User: The target is an HNH endonuclease signature motif containing protein from Eubacteriales: MKKICPRCNRRLVSVSKKYCEVCEAKVNDRHKEYKKYRTDDKEQRFYSDPVWRCKRDKIKYLDNGYCLSCLDKHDIKSMDTVHHIVELKEDWNKRFDKDNLISLCESCHQVVHYKYKTIDKEQTQNELKAILRKFRDE

The starting design is a 69-residue minibinder: NPSPKERAMQREIARYQKKFRKKNIKLLAKQKAEARRIGNMEAVMEWLRKFMRENRKVVQAIIEKYERM

Backbone model:
């Protein structure tokens, strides 16, 4: 037994289903967009918070204002951002951990994000932690 | 919005790091050239670690000065 899809009023669908396949895909797309939007808002509030700015500045001072990845390549280059090695989405509780925060120039920061998406994220994170140990321990 | 004390501290740190950076870029170039000539690039890394430790001591001393004010 079939019915007209109640969302689009165009396609027939089994009476056991809520919507046709096209409308089901659109509903799922809106759910994914809403979830992404909520996550982005939480992170936007975090980055705008004066407490984060204070912590970011302390990390910058700890790293002498330099990109530590460039330093590991024997180059002195100014940092542009403080990167969360374990991202906010992965573990919110590490958002202020000194050992999770590394100063990077924009170029190195883009390379790290590329590696997170396309190579072994955990390996990249371990490499960054090793760089921190080289320059912050003593 | 940083306080006047915080801004003064930030300016002092920035002046020090700018002066320190210029000096050490020149020294790093010399260290790299020597290390390449003798085949020991680990010496460059140890020099960089020492330079980072020295800078942190100075910056920490500046921070502590302003915290006592």
């Amino acid at each position: 037994m079939k019915k007209i899809c109640p969302r689009c009023n165009r396609r027939l669908v089994s009476v056991s289903k809520k919507y046709c396949e096209v409308c089901e895909a659109k509903v799922n797309d809106r759910h994914k967009e809403y979830k992404k939007y909520r996550t982005d808002d939480k992170e936007q509030r975090f980055y705008s918070d004066p407490v984060w700015r204070c912590k970011r500045d302390k990390i910058k001072y700890l790293d002498n204002g330099y990109c530590l990845s460039c330093l590991d390549k024997h180059d002195i280059k100014s940092m542009d951002t403080v990167h969360h090695i374990v991202e906010l989405k992965e573990d919110w509780n590490k958002r202020f951990d000194k050992d999770n925060l590394i100063s990077l120039c924009e170029s190195c920061h883009q390379v790290v994000h590329y590696k997170y998406k396309t190579i072994d994220k955990e390996q990249t994170q371990n490499e960054l932690k090793a760089i921190l140990r080289k320059f912050r321990d003593e | 919005n940083p306080s006047p004390k915080e801004r003064a501290m930030q300016r002092e740190i920035a002046r020090y790091q700018k002066k320190f950076r210029k000096k050490n870029i020149k020294l790093l170039a010399k260290q790299k050239a020597e290390a390449r000539r003798i085949g020991n690039m680990e010496a460059v890394m140890e020099w960089l670690r020492k330079f980072m430790r020295e800078n942190r001591k100075v910056v920490q001393a500046i921070i502590e000065k302003y915290e006592r004010m």

How does it sit?

Model: Every structure and binding outcome here is computed, not measured. Two binder helices lie against the target. Along the first, I13, Q17, R21, L28 and K32 follow the target from Y61 to I76. Along the second, L48 and M52 meet target L71, while R49, R53 and R56 reach target residues K134 to E138.

User: Binder N55 hydrogen-bonds to target N64. Does N55->M cost any predicted binding?

Model: No, predicted binding improves, and this mutant becomes the parent sequence. Methionine gives up the hydrogen bond but rests against target N64 and Y66, suggesting that covering the aromatic ring is worth more.

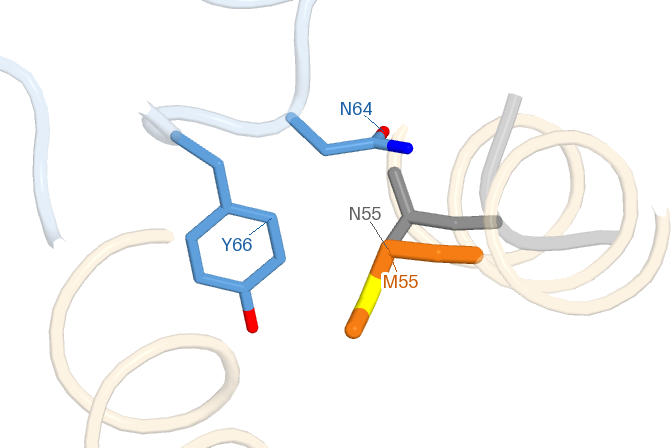
N55->M beside target N64 and Y66, with the old side chain gray, the new one orange and target residues blue. Throughout, dashed lines are the polar contacts of just the one model drawn; the text follows the consensus of the predictions, so the two can differ.

User: Binder M45 lies against target D72 and F135. Is complex formation favoured or disfavoured by M45->D?

Model: Favoured, in the prediction, so D45 is kept. It forms a salt bridge with target K134 and a hydrogen bond to target H74, which probably outweigh the like charge of target D72 nearby.

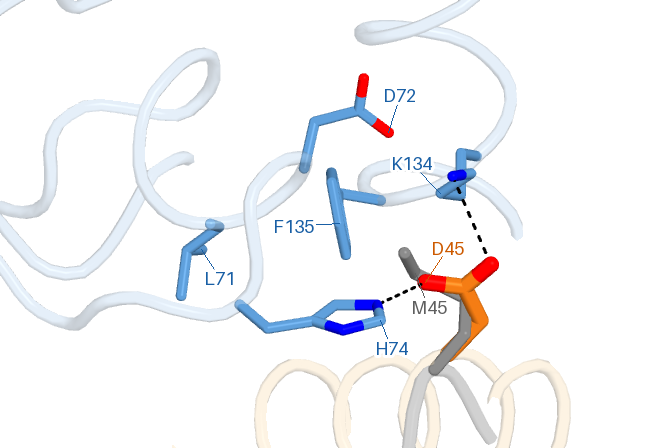
M45->D among target D72, H74, K134 and F135.

User: In this parent sequence, binder R21 hydrogen-bonds to target S78. What's the predicted effect of R21->Q on binding?

Model: Neutral, so R21 stays. Glutamine settles against target Y66 and I76 instead, perhaps an even trade.

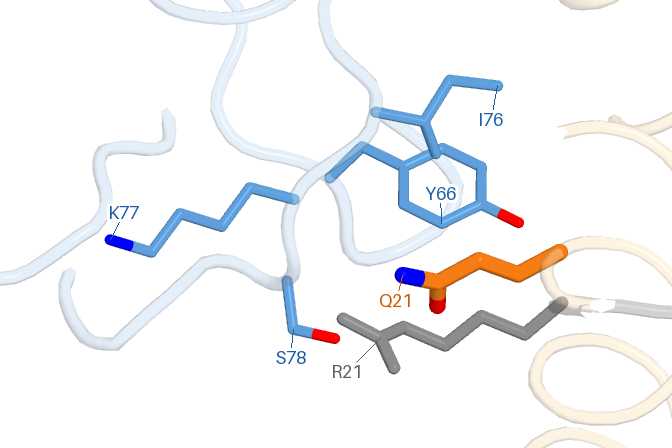
R21->Q with target Y66, I76, K77 and S78.

User: Binder N1, in a loop, grazes target R53. Is N1->D a help, a hindrance or neither?

Model: Neither, by prediction, and it isn't kept. Aspartate also only brushes target R53, apparently too loosely for the opposite charges to matter.

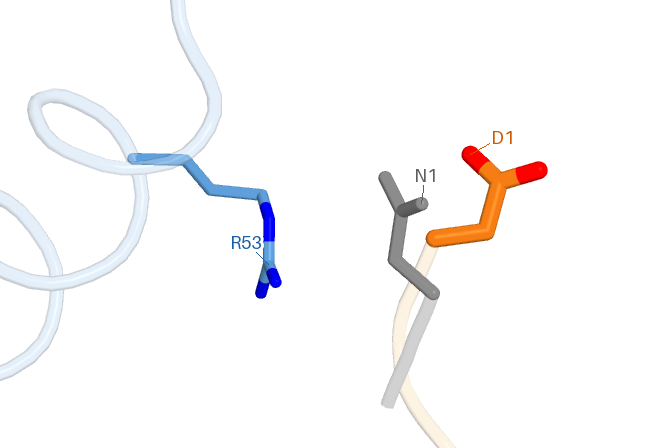
N1->D near target R53.

User: Binder Q17 hydrogen-bonds to the backbone of target N64, and binder F51 leans on target Y66. Does Q17->H + F51->M cost us anything?

Model: No, it gains predicted binding, and both join the parent sequence. H17 touches target N64 without that bond, M51 stays on target Y66, and binder R21 and R56 add contacts. The surfaces may fit together better, but this mutant can't separate the two substitutions.

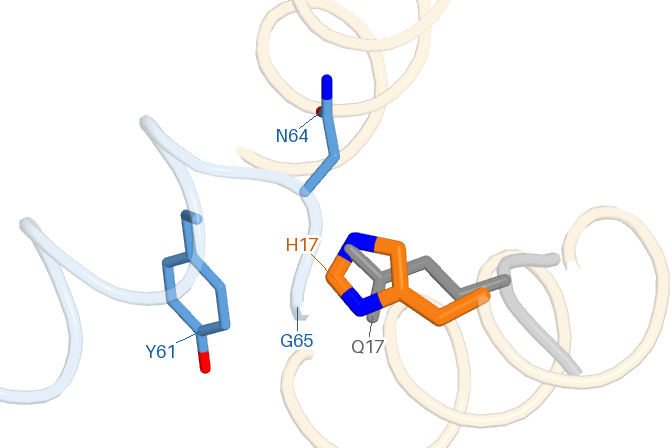
Q17->H with target Y61, N64 and G65.

User: Binder F20 hardly reaches target Y66. Does F20->Y favour or disfavour the complex?

Model: Neither; modelled formation is unaffected, and F20 remains. Tyrosine is just as peripheral, and its hydroxyl seems to find no target partner.

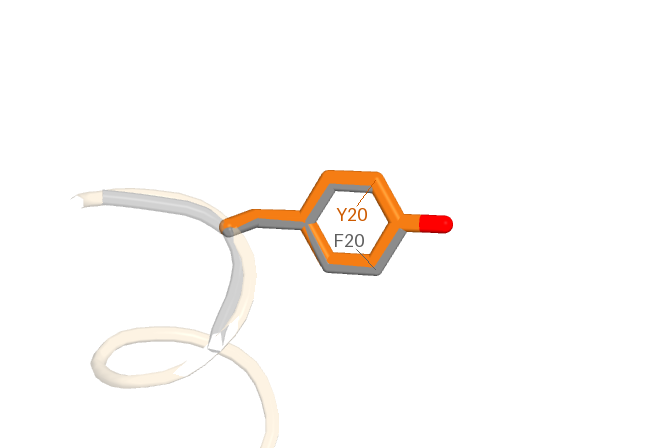
F20->Y, with no target residue close enough to draw.

User: Binder E6 sits near the like-charged target D57. What's the effect of E6->Q?

Model: Neutral for predicted binding, so E6 stays. Glutamine makes no lasting target contact, and the repulsion it removes is presumably weak.

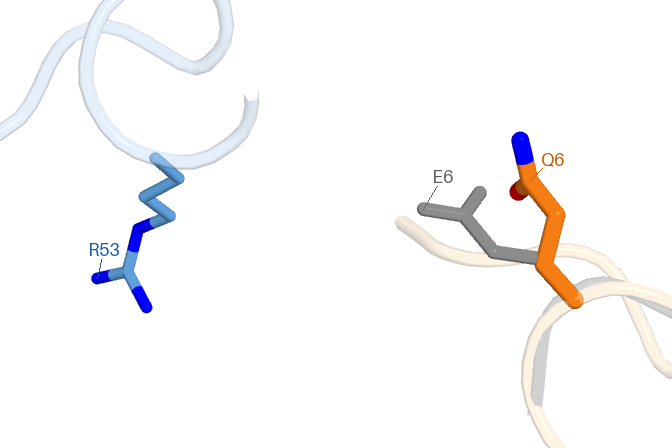
E6->Q near target R53.

User: Back to binder F20, at the fringe of target Y66. What's your verdict on F20->V?

Model: Neither help nor hindrance, as computed, and it isn't adopted. Valine also skims target Y66, so an aromatic ring looks unnecessary here.

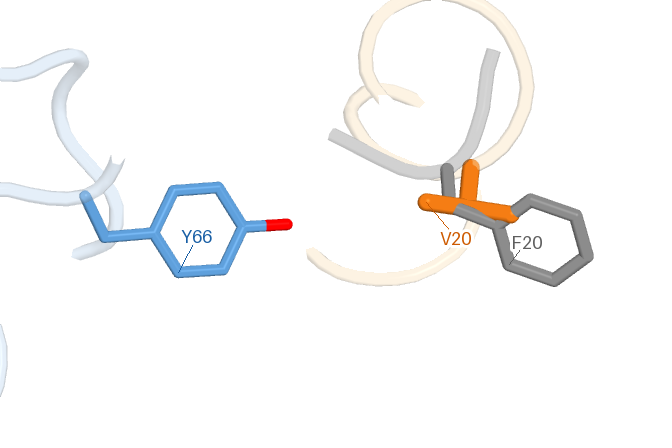
F20->V near target Y66.

User: Binder H17 rests on target N64. Does H17->L cost any binding?

Model: No cost; predicted binding holds, and H17 stays. Leucine covers the same residue, suggesting that this contact needs no polar group.

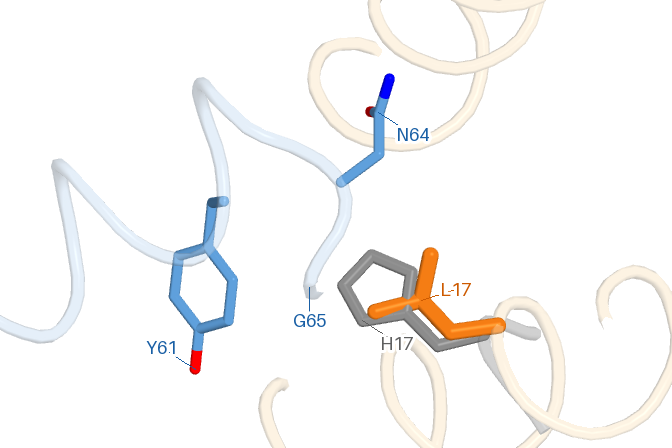
H17->L with target Y61, N64 and G65.

User: Binder K32 lies along target H74 and hydrogen-bonds to its backbone. Is the complex favoured or disfavoured by K32->L?

Model: Neither, in the model, so K32 remains. Leucine loses the bond but still touches target H74, which may be enough.

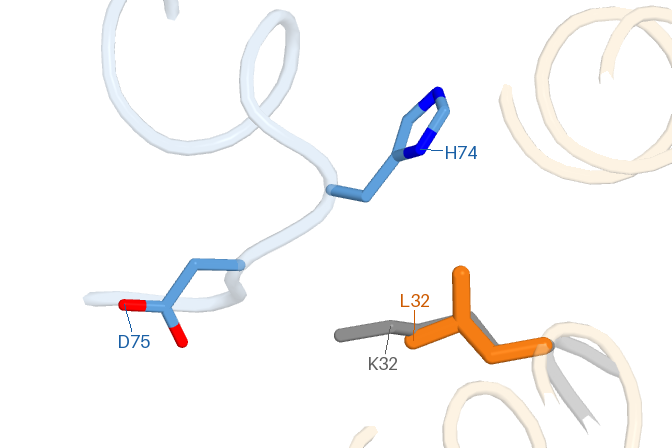
K32->L beside target H74 and D75.

User: Binder M41 grazes target H74. Binder R56 hydrogen-bonds to the backbones of target L62, F135 and D137, and also contacts target N64 and R136. What's the effect of M41->R + R56->E?

Model: Negative: predicted binding is far worse, and neither is kept. R41 remains marginal, while E56 only brushes target L62 and N64, and binder R53 leaves target E138. Glutamate's side chain cannot donate hydrogen bonds to backbone carbonyls as arginine's does. That is a plausible cause, though neither substitution appears alone.

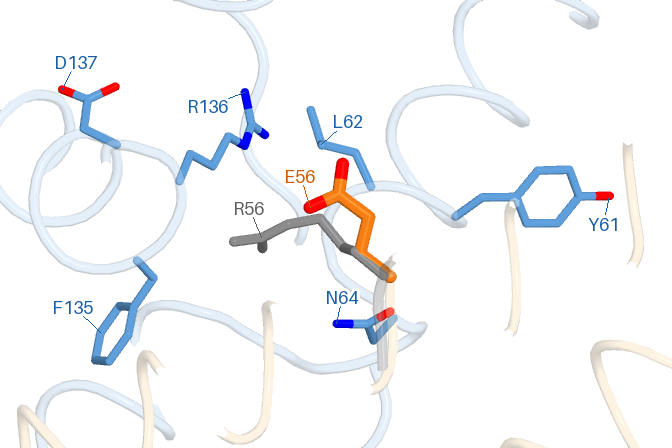
R56->E among target L62, N64, F135, R136 and D137.

User: Binder H17 touches target N64, while binder R21 meets target Y66 and I76 and bonds to S78. Is H17->Q + R21->K a help or a hindrance?

Model: Neither, really, in the prediction; the parent sequence stands. Q17 regains its bond to the target N64 backbone, and K21 retains target Y66 and S78. With leucine also tolerated at 17, this hints that the earlier paired gain owes more to M51, without isolating it.

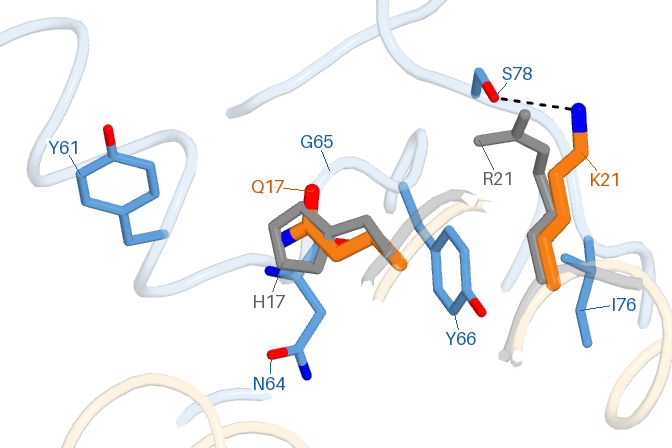
H17->Q + R21->K with target N64, Y66, I76 and S78.

User: Binder L28 sits against target D75 and I76, and binder R49 against target K134 and F135. Does L28->S + R49->W cost us anything?

Model: Yes, a great deal of predicted binding is lost, and both are dropped. S28 has no stable target contact, and W49 trades arginine's contacts for a hydrogen bond to the target D137 backbone. Binder R21 and N24 also lose hydrogen bonds, and binder L48 leaves target F135. Serine may be too small and tryptophan too bulky, but their shares are unknown.

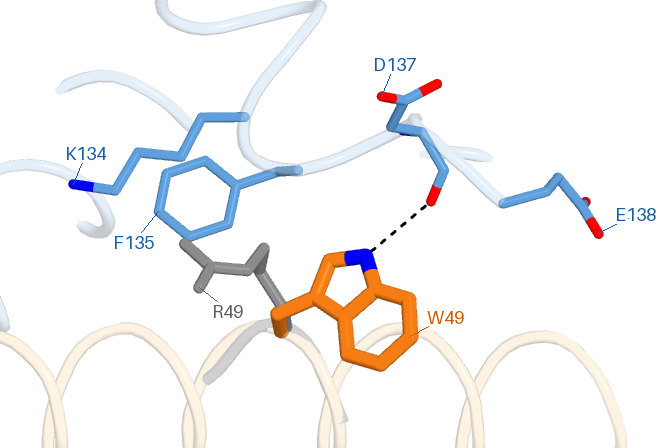
R49->W with target K134, F135, D137 and E138.

User: Binder P2, in a loop, has no settled contact with the target. Is complex formation favoured by P2->E?

Model: It is predicted to be unaffected, so P2 stays. Glutamate forms a salt bridge with target R53 but approaches target D57, so attraction and repulsion may cancel.

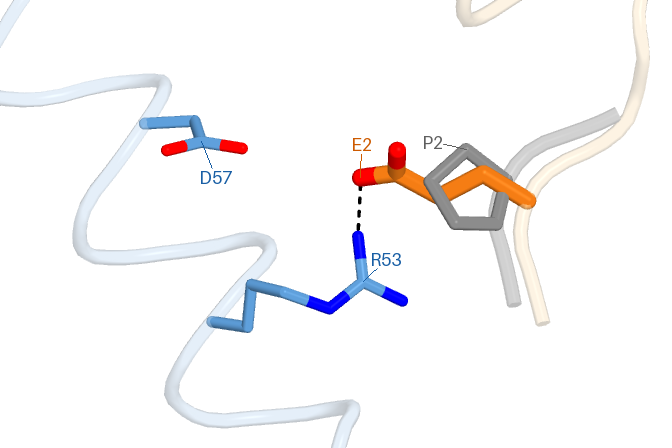
P2->E near target R53 and D57.

User: Binder R49 lies over target K134 and F135. What does R49->Q do to predicted binding?

Model: Nothing, and R49 remains. Glutamine keeps both contacts and bonds to the target K134 backbone, so positive charge seems dispensable here.

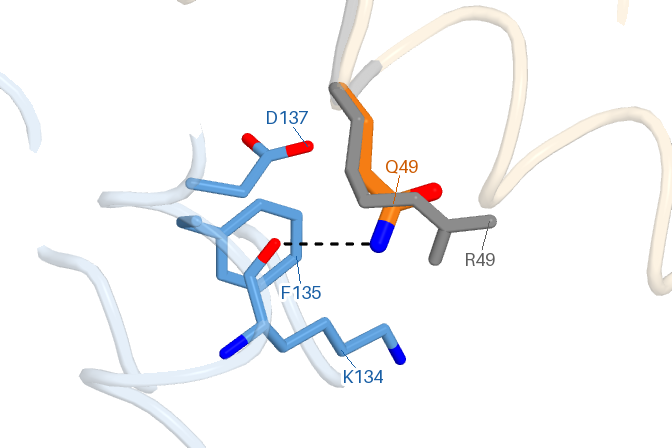
R49->Q with target K134, F135 and D137.

User: Binder R21 touches target Y66 and I76 and bonds to S78. Could you give me your verdict on R21->M?

Model: Neither a help nor a hindrance to computed binding, so R21 stays. Methionine lies along target I76, K77 and S78 without the bond. As with glutamine and lysine, a long, flexible side chain appears sufficient.

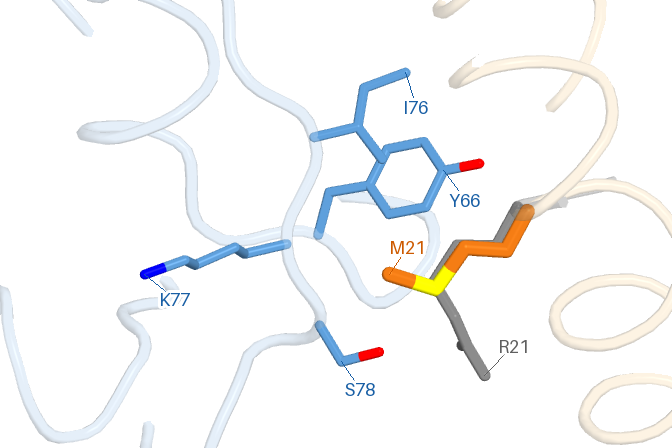
R21->M with target Y66, I76, K77 and S78.

User: Which design ranks best overall?

Model: The one carrying Q17->H + M45->D + F51->M + N55->M, which is predicted to bind far better than the start, with a confidently modelled interface: NPSPKERAMQREIARYHKKFRKKNIKLLAKQKAEARRIGNMEAVDEWLRKMMREMRKVVQAIIEKYERM

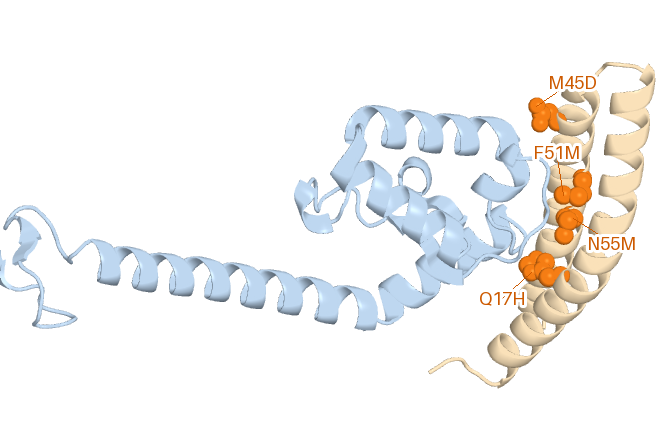
The whole final complex, with the target pale blue, the binder pale orange and side chains that differ from the start as orange spheres.

User: What does this target want from a binder?

Model: The predictions favour flexible, nonpolar side chains around target N64 and Y66, supplied by binder M51, M52 and M55, with the clearest evidence for M55. They also favour aspartate at binder position 45, facing target K134 and H74. Binder I13 and V59 on target Y61, I25 on target I76, and L48 on target L71 add hydrophobic contacts, though no mutant probes them.

They favour keeping binder R56 to bond with the target backbone, L28 to cover target I76, and arginine or glutamine at 49. Avoid M41->R + R56->E and L28->S + R49->W, remembering that both losses come from pairs. Binder positions 17, 21 and 32 accept other side chains that maintain contact, while the substitutions at peripheral positions 1, 2, 6 and 20 bring no predicted gain.